Scientist: Which surface does this nanobody cover on its target, the PUA-like RNA-binding domain of an rRNA small subunit methyltransferase F protein from Thermococci?

Target: MDVRELLIEQYGYAPDDLVLEVRGKRIYAYKPCELKEEGHEGIYIGAIEKDGIRLTIEGAFIIGPKAEKNVIELDDEKARAWMSGKDVEVGVKGNAWVILKWRNFWLGGGKLVDGVVKNYVPKERRLVL

Starting nanobody: QVQLQESGGGLEQAGDSLRLSCAASGLTVRFSNMGWFRQAPGKEREFVAYIDLLGEDTYYTNSVKGRFTISRDNAKNTVYLQMNSLKPEDTAVYYCARIRINADYTSTSSVAYWGQGTQVTVSS

The two are predicted to dock like this:
């Protein structure tokens, strides 16, 4: 309930049909019926940071399509750089946790700091160039 | 319904200490950016102290650094302002605030919810 308020404030949307569970700094999502399945830990969708919620790639996929704000679309060149683990220049002022989108793909969350989005793509999820 | 209720204000002498409390309902302090602001007579409401979502970093206006400490008790859903070495210039109404994420925490325009305020008066 409470972390939903952060998601709505930050992105304009929180999933109504998922249970959201906070374990430490991490937010996990699952369907109500998944609680009865042995070994099911839910999907890691985001982390609580000092000034907001950073979404994972999975979190961006779940939240991004219905988000009302803090979504940045990347062109092909910047999307390639982003998925290779690089920060990207976007030229948009502000300081915010944002969701990155490329075409029909959701690339996870990043931290916008005065025109640059800092990369949080996990090393194991990065493209090798 | 969000409510922030300050308490602990009063009349103090210079050099004394005072602790303000802010009990929250309708929001969870653990998942909130929280701060304290104050308004002295005839002046604009100004930033005093801020505590981030993780509770690991705190920030203060320069005039209170080293004297004031913001903290929180997540189990009691309460934010505190410990005010040491009080000075007459600390005289003000003190407001607890829930501050919007992705916003300038020193600006009153970034505050989502205000408390009612508690008066602190410091005589020399």

Colleague: It covers a helix bearing D2, L6, E9 and Q10, and neighboring strands and loops with V22, K25 and I48 through G52. Numbering is sequential along each chain, with no antibody scheme. All structures and effects here are computed, not measured.

Scientist: What does I to K at nanobody position 101, in CDR3, do?

Colleague: I101 packs against the target's E9, Q10 and D51, and its backbone hydrogen-bonds to E9. The mutation is predicted to weaken binding, and no reliable pose emerges. Despite the nearby acids, the site may prefer nonpolar bulk.

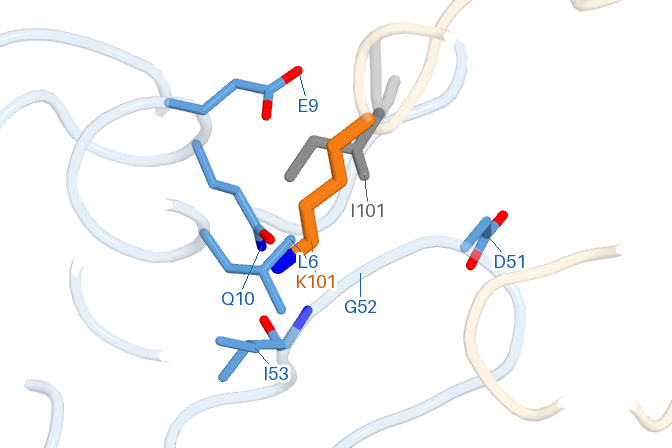
I to K at 101 overlaid near target E9, Q10 and D51, with the old side chain gray, the new orange and target residues blue. Each close-up shows one of several predicted models, with close polar atoms joined by dashes; only those that persist from model to model count as bonds in the text.

Scientist: And I to V there, against the same residues?

Colleague: Predicted affinity falls, with the pose again uncertain. Valine, one carbon shorter, may underfill the space.

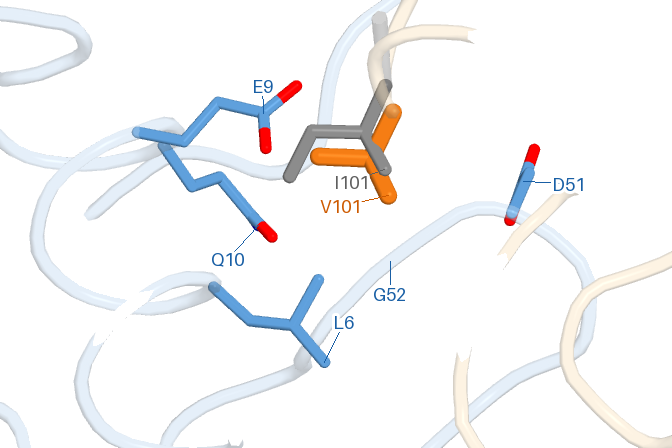
I to V at 101 near target E9, Q10 and D51.

Scientist: What about I to L at 101?

Colleague: That is predicted to strengthen binding greatly, making it the parent, the best design so far and the base for further mutations. L101 keeps the E9 and Q10 contacts and trades D51 for target L6 and G52, probably improving hydrophobic packing. The nanobody also gains a salt bridge from E56 to K50 and a hydrogen bond from N102 to Q10.

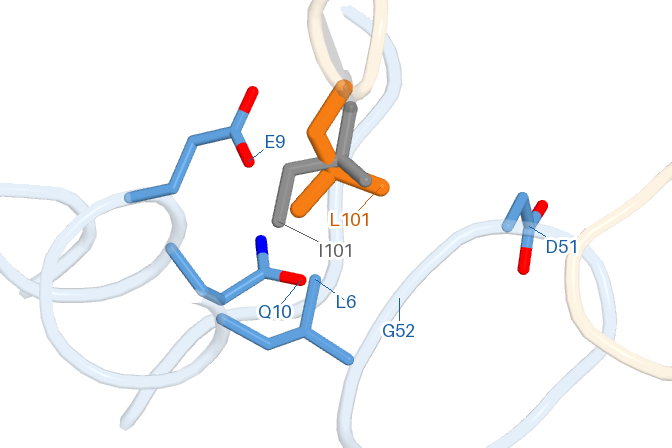
I to L at 101 near target L6, E9, Q10 and G52.

Scientist: How about T to D at 28 in CDR1, with S to G at 110 in CDR3?

Colleague: In this parent, T28 hydrogen-bonds to the backbone of target M1, while S110 has no stable contact. The calculation strongly disfavors the pair and yields no dependable pose. Either mutation could be responsible.

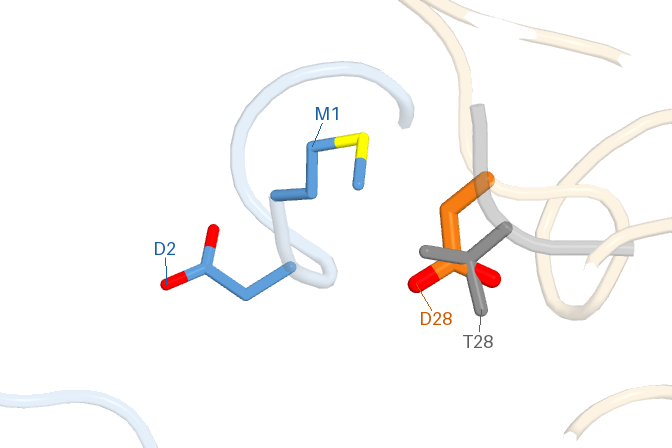
T to D at 28 near target M1 and D2.

Scientist: Then E to Q at 56 in CDR2, with V to A at 111 in CDR3?

Colleague: E56 forms salt bridges with target K25 and K50; V111 makes no lasting contact. This is a much poorer predicted binder, with uncertain placement. Losing the charge could contribute.

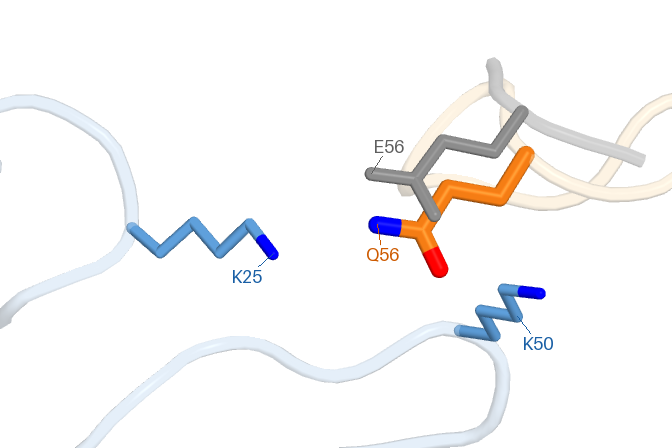
E to Q at 56 overlaid near target K25 and K50.

Scientist: Suppose E to Q at 56 comes with T to V at 108 in CDR3?

Colleague: Unlike E56, T108 has no regular partner on the target. Predicted affinity falls sharply, and no convincing complex shows why.

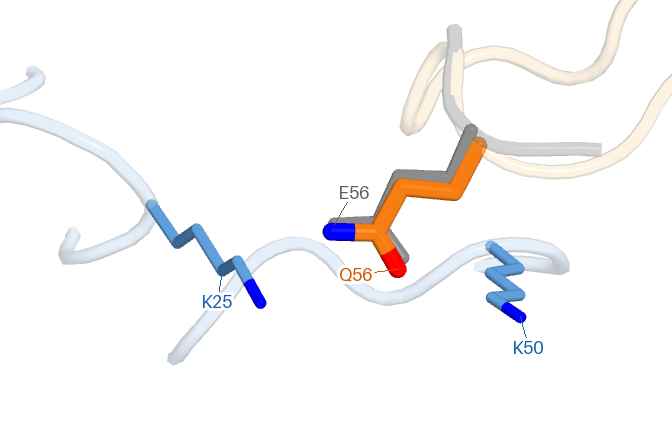
E to Q at 56 superimposed beside target K25 and K50.

Scientist: And E to Q at 56 with A to L at 112 in CDR3?

Colleague: A112 also lacks a stable contact. The pair is predicted to impair binding severely, leaving the pose unresolved. Glutamine is the common suspect in these three steps, though it never appears alone.

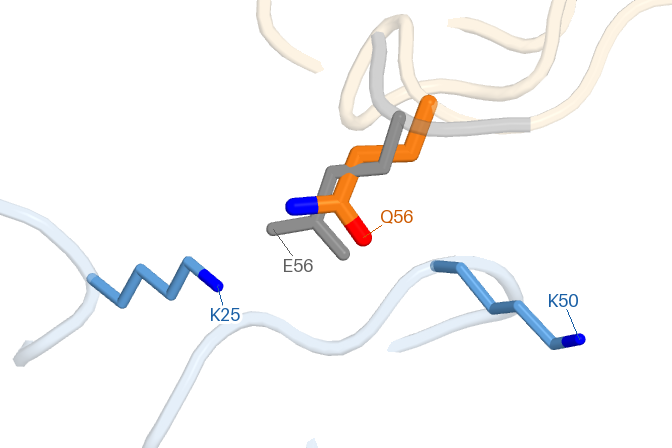
E to Q at 56 near target K25 and K50.

Scientist: What about T to D at 28 with N to I at 33, both in CDR1?

Colleague: T28 has its bond to M1, and N33 grazes target K50. The calculation favors this pair, which becomes the parent. D28 has no stable contact, and I33 just brushes K50 and D51. The nanobody's L53 loses D51, and E56 loses K50, so the contacts don't explain the gain.

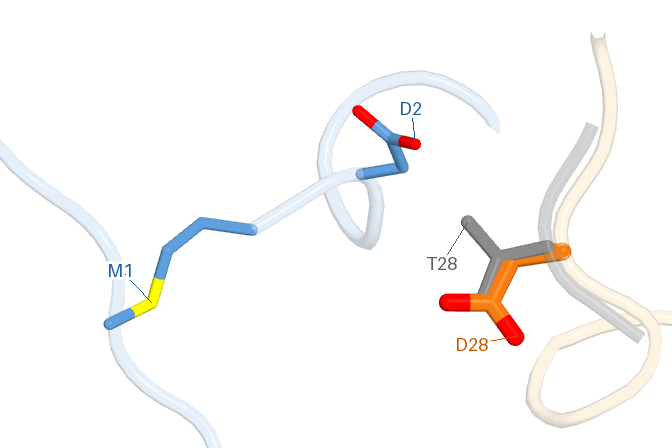
T to D at 28 near target M1 and D2.

Scientist: Staying in CDR1, what of F to W at 31 with I to D at 33?

Colleague: F31 nestles against target D2, V3, L6, V22 and I48, while I33 is marginal. Binding is predicted to weaken greatly, with no trustworthy pose. Tryptophan may crowd that largely hydrophobic patch, or aspartate may repel target D51.

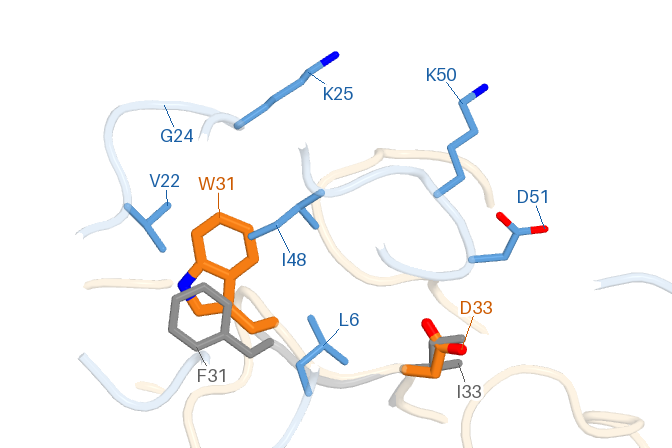
F to W at 31 and I to D at 33 overlaid near target L6, V22, I48 and D51.

Scientist: How do D to E at 52 in CDR2 and Y to N at 105 in CDR3 fare?

Colleague: The nanobody's D52 rests against target K50, and Y105 skims target D51. They make a far poorer predicted binder, without a settled pose. The longer acid might fit badly, or the tyrosine ring might support CDR3.

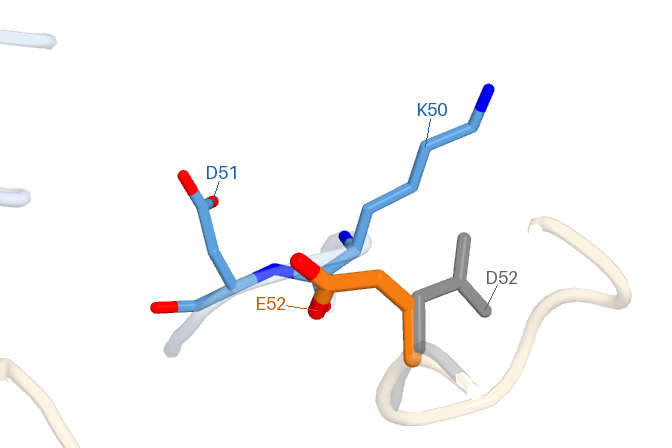
D to E at 52 overlaid near target K50 and D51.

Scientist: And E to V at 56 with R to K at 100 in CDR3?

Colleague: E56 now bridges only to K25, and R100 grazes target E9. Predicted affinity is essentially unchanged, so the parent stays. V56 makes no stable contact, and K100 still grazes E9. The K25 bridge seems dispensable here, so lost charge may not fully explain the glutamine results.

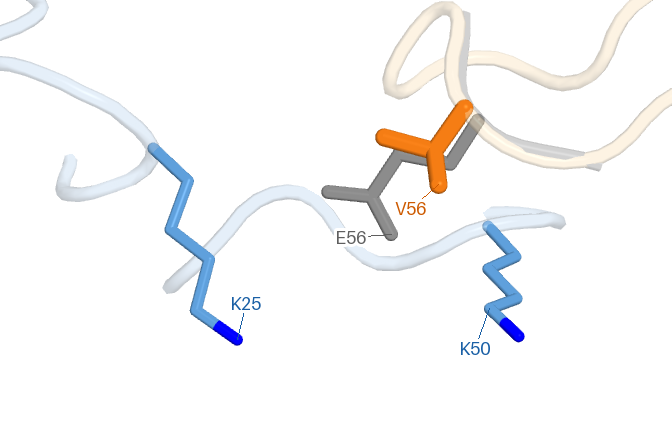
E to V at 56 near target K25 and K50.

Scientist: What about L to I at both 53 in CDR2 and 101 in CDR3?

Colleague: L53 packs against target L6, I48, K50 and G52, with a backbone-to-backbone hydrogen bond to K50. L101 touches L6, E9, Q10 and G52. The pair is predicted to improve binding and becomes the parent. Both isoleucines keep L6 and their backbone bonds while trading G52 for D51; I53 also leaves I48. E56 regains its K50 bridge. Since leucine was favored at 101 earlier, the preferred shape probably depends on its neighbors.

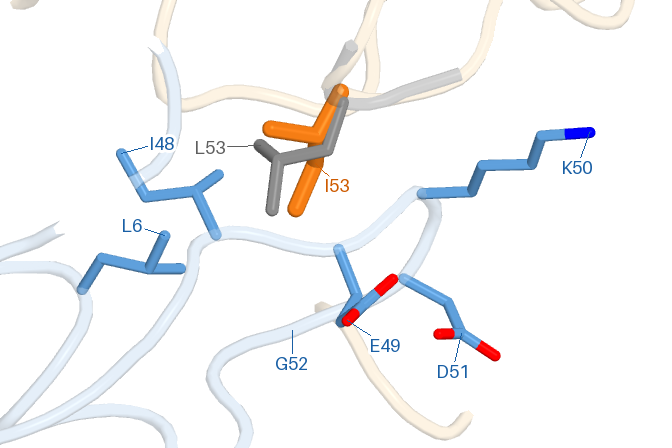
L to I at 53 near target L6, I48, K50 and D51.

Scientist: Then D to T at 28 with S to G at 110?

Colleague: Neither current residue has a stable target contact. Predicted affinity drops steeply. T28 only brushes M1 and D2, G110 makes no lasting contact, and E56 loses K50. Both pairs containing G110 fare badly, whichever residue occupies 28, suggesting that glycine loosens CDR3.

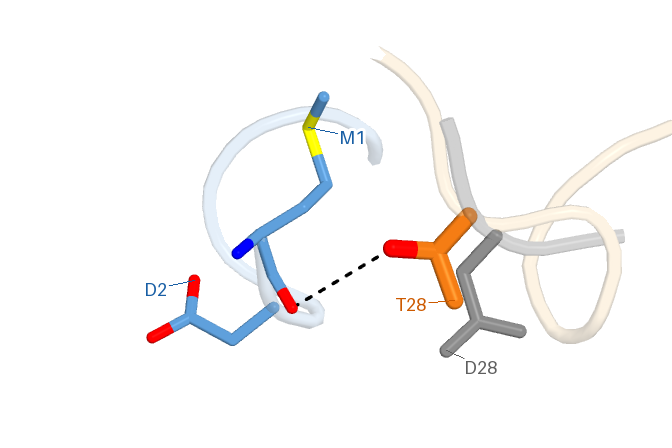
D to T at 28 near target M1 and D2.

Scientist: What does Y to E at 105 do alone?

Colleague: Y105 only skims target D51, yet the mutation is strongly disfavored by the calculation, with no reliable pose. Glutamate could repel D51, though loss of the ring would also fit the asparagine result.

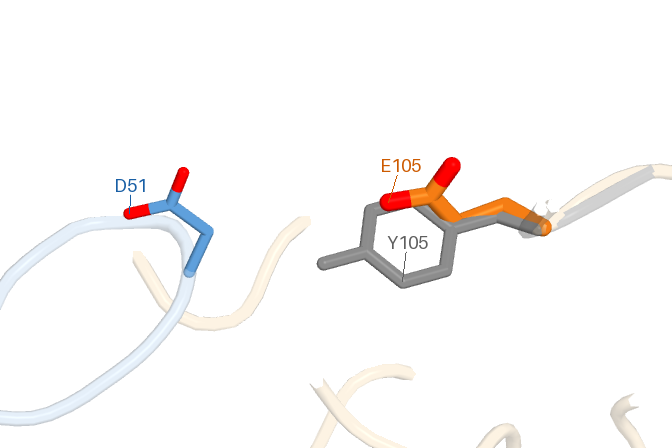
Y to E at 105 overlaid near target D51.

Scientist: And R to F at 100 with I to T at 101?

Colleague: R100 grazes E9, while I101 packs against L6, E9, Q10 and D51. The pair is predicted to weaken binding substantially. F100 packs against E9, and T101 adds a hydrogen bond to it but loses L6 and Q10. The nanobody's F31 also loses L6, and N102 its bonds to Q10 and the D51 backbone. As with valine, a smaller residue at 101 may pack poorly, though F100 could contribute.

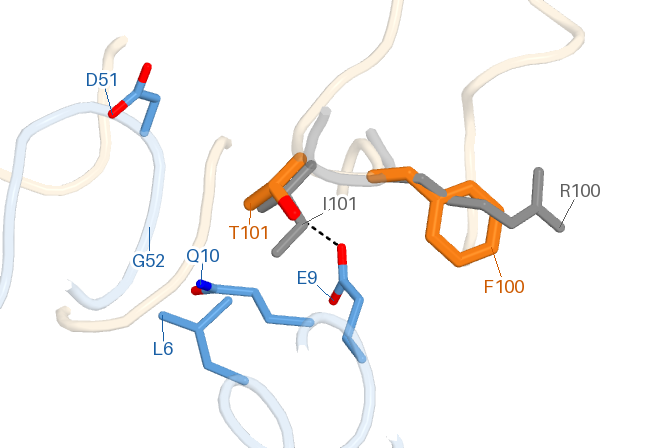
I to T at 101 and R to F at 100 near target L6, E9 and Q10.

Scientist: How about G to K at 26 in CDR1 with R to H at 98 in CDR3?

Colleague: G26 lightly touches target E5, and R98 forms a salt bridge with E9. This is a much poorer predicted binder, with no dependable placement. Shorter, mostly neutral histidine probably cannot keep the bridge, but replacing glycine might also strain CDR1.

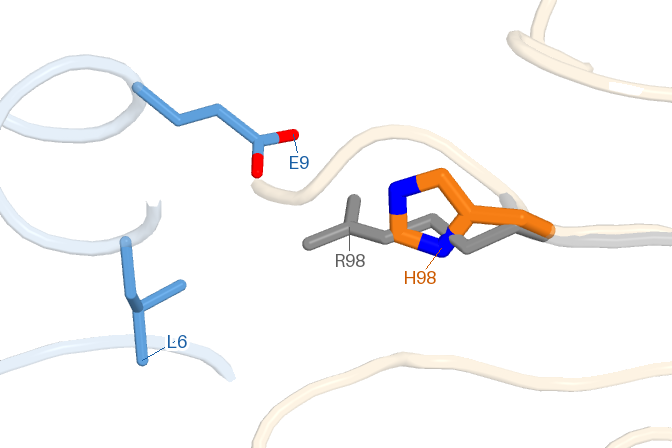
R to H at 98 overlaid near target L6 and E9.

Scientist: And L to Y at 54 in CDR2?

Colleague: L54 lies against target K25, I48, E49 and K50. Binding is predicted to be badly impaired, and the pose is uncertain. The ring is probably too bulky there.

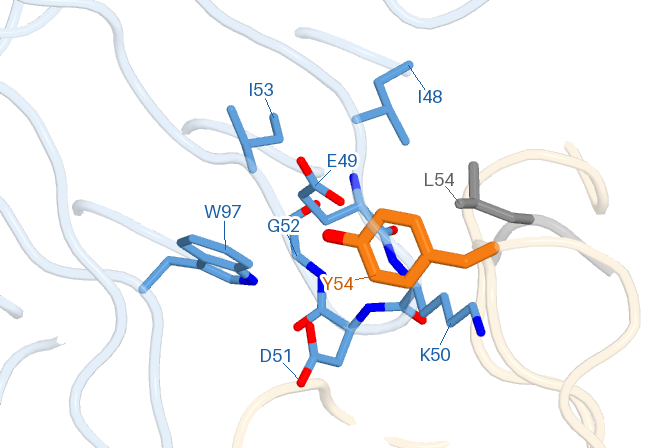
L to Y at 54 overlaid near target I48, E49 and K50.

Scientist: Which design comes out best overall?

Colleague: The one with D28, I33 and I53, and isoleucine restored at 101. It is a far better predicted binder than the start, with a confidently modelled interface.

Final nanobody: QVQLQESGGGLEQAGDSLRLSCAASGLDVRFSIMGWFRQAPGKEREFVAYIDILGEDTYYTNSVKGRFTISRDNAKNTVYLQMNSLKPEDTAVYYCARIRINADYTSTSSVAYWGQGTQVTVSS

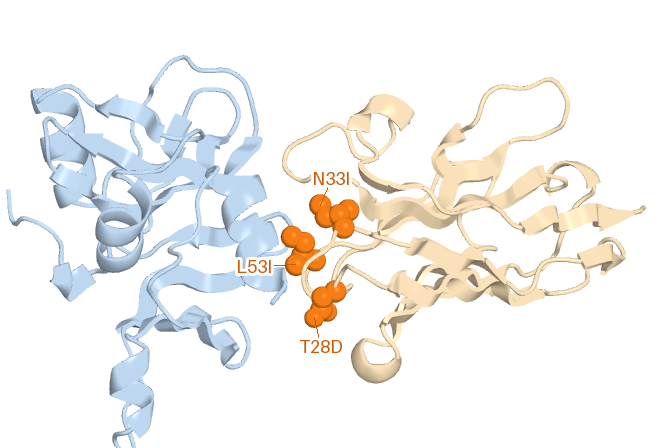
The final complex, with the target pale blue, the nanobody pale orange and side chains differing from the start as orange spheres.

Scientist: So what does this target want from a binder?

Colleague: The predictions favor closely fitting hydrophobic side chains: nanobody F31, I53 and I101 around target L6, with L54 against I48. Leucine can also serve at 53 and 101, depending on context. Around that core, the favored design sets acidic D52, E56 and D57 against target K50, pairs R98 with E9, and hydrogen-bonds N102 to Q10 and the D51 backbone.

They argue against lysine or valine at 101, tyrosine at 54 and glutamate at 105. On evidence from pairs only, they also discourage larger residues at 31 and 52, glutamine at 56, histidine at 98, threonine at 101 and glycine at 110. Even residues with little target contact appear to matter, perhaps by holding the loops in shape.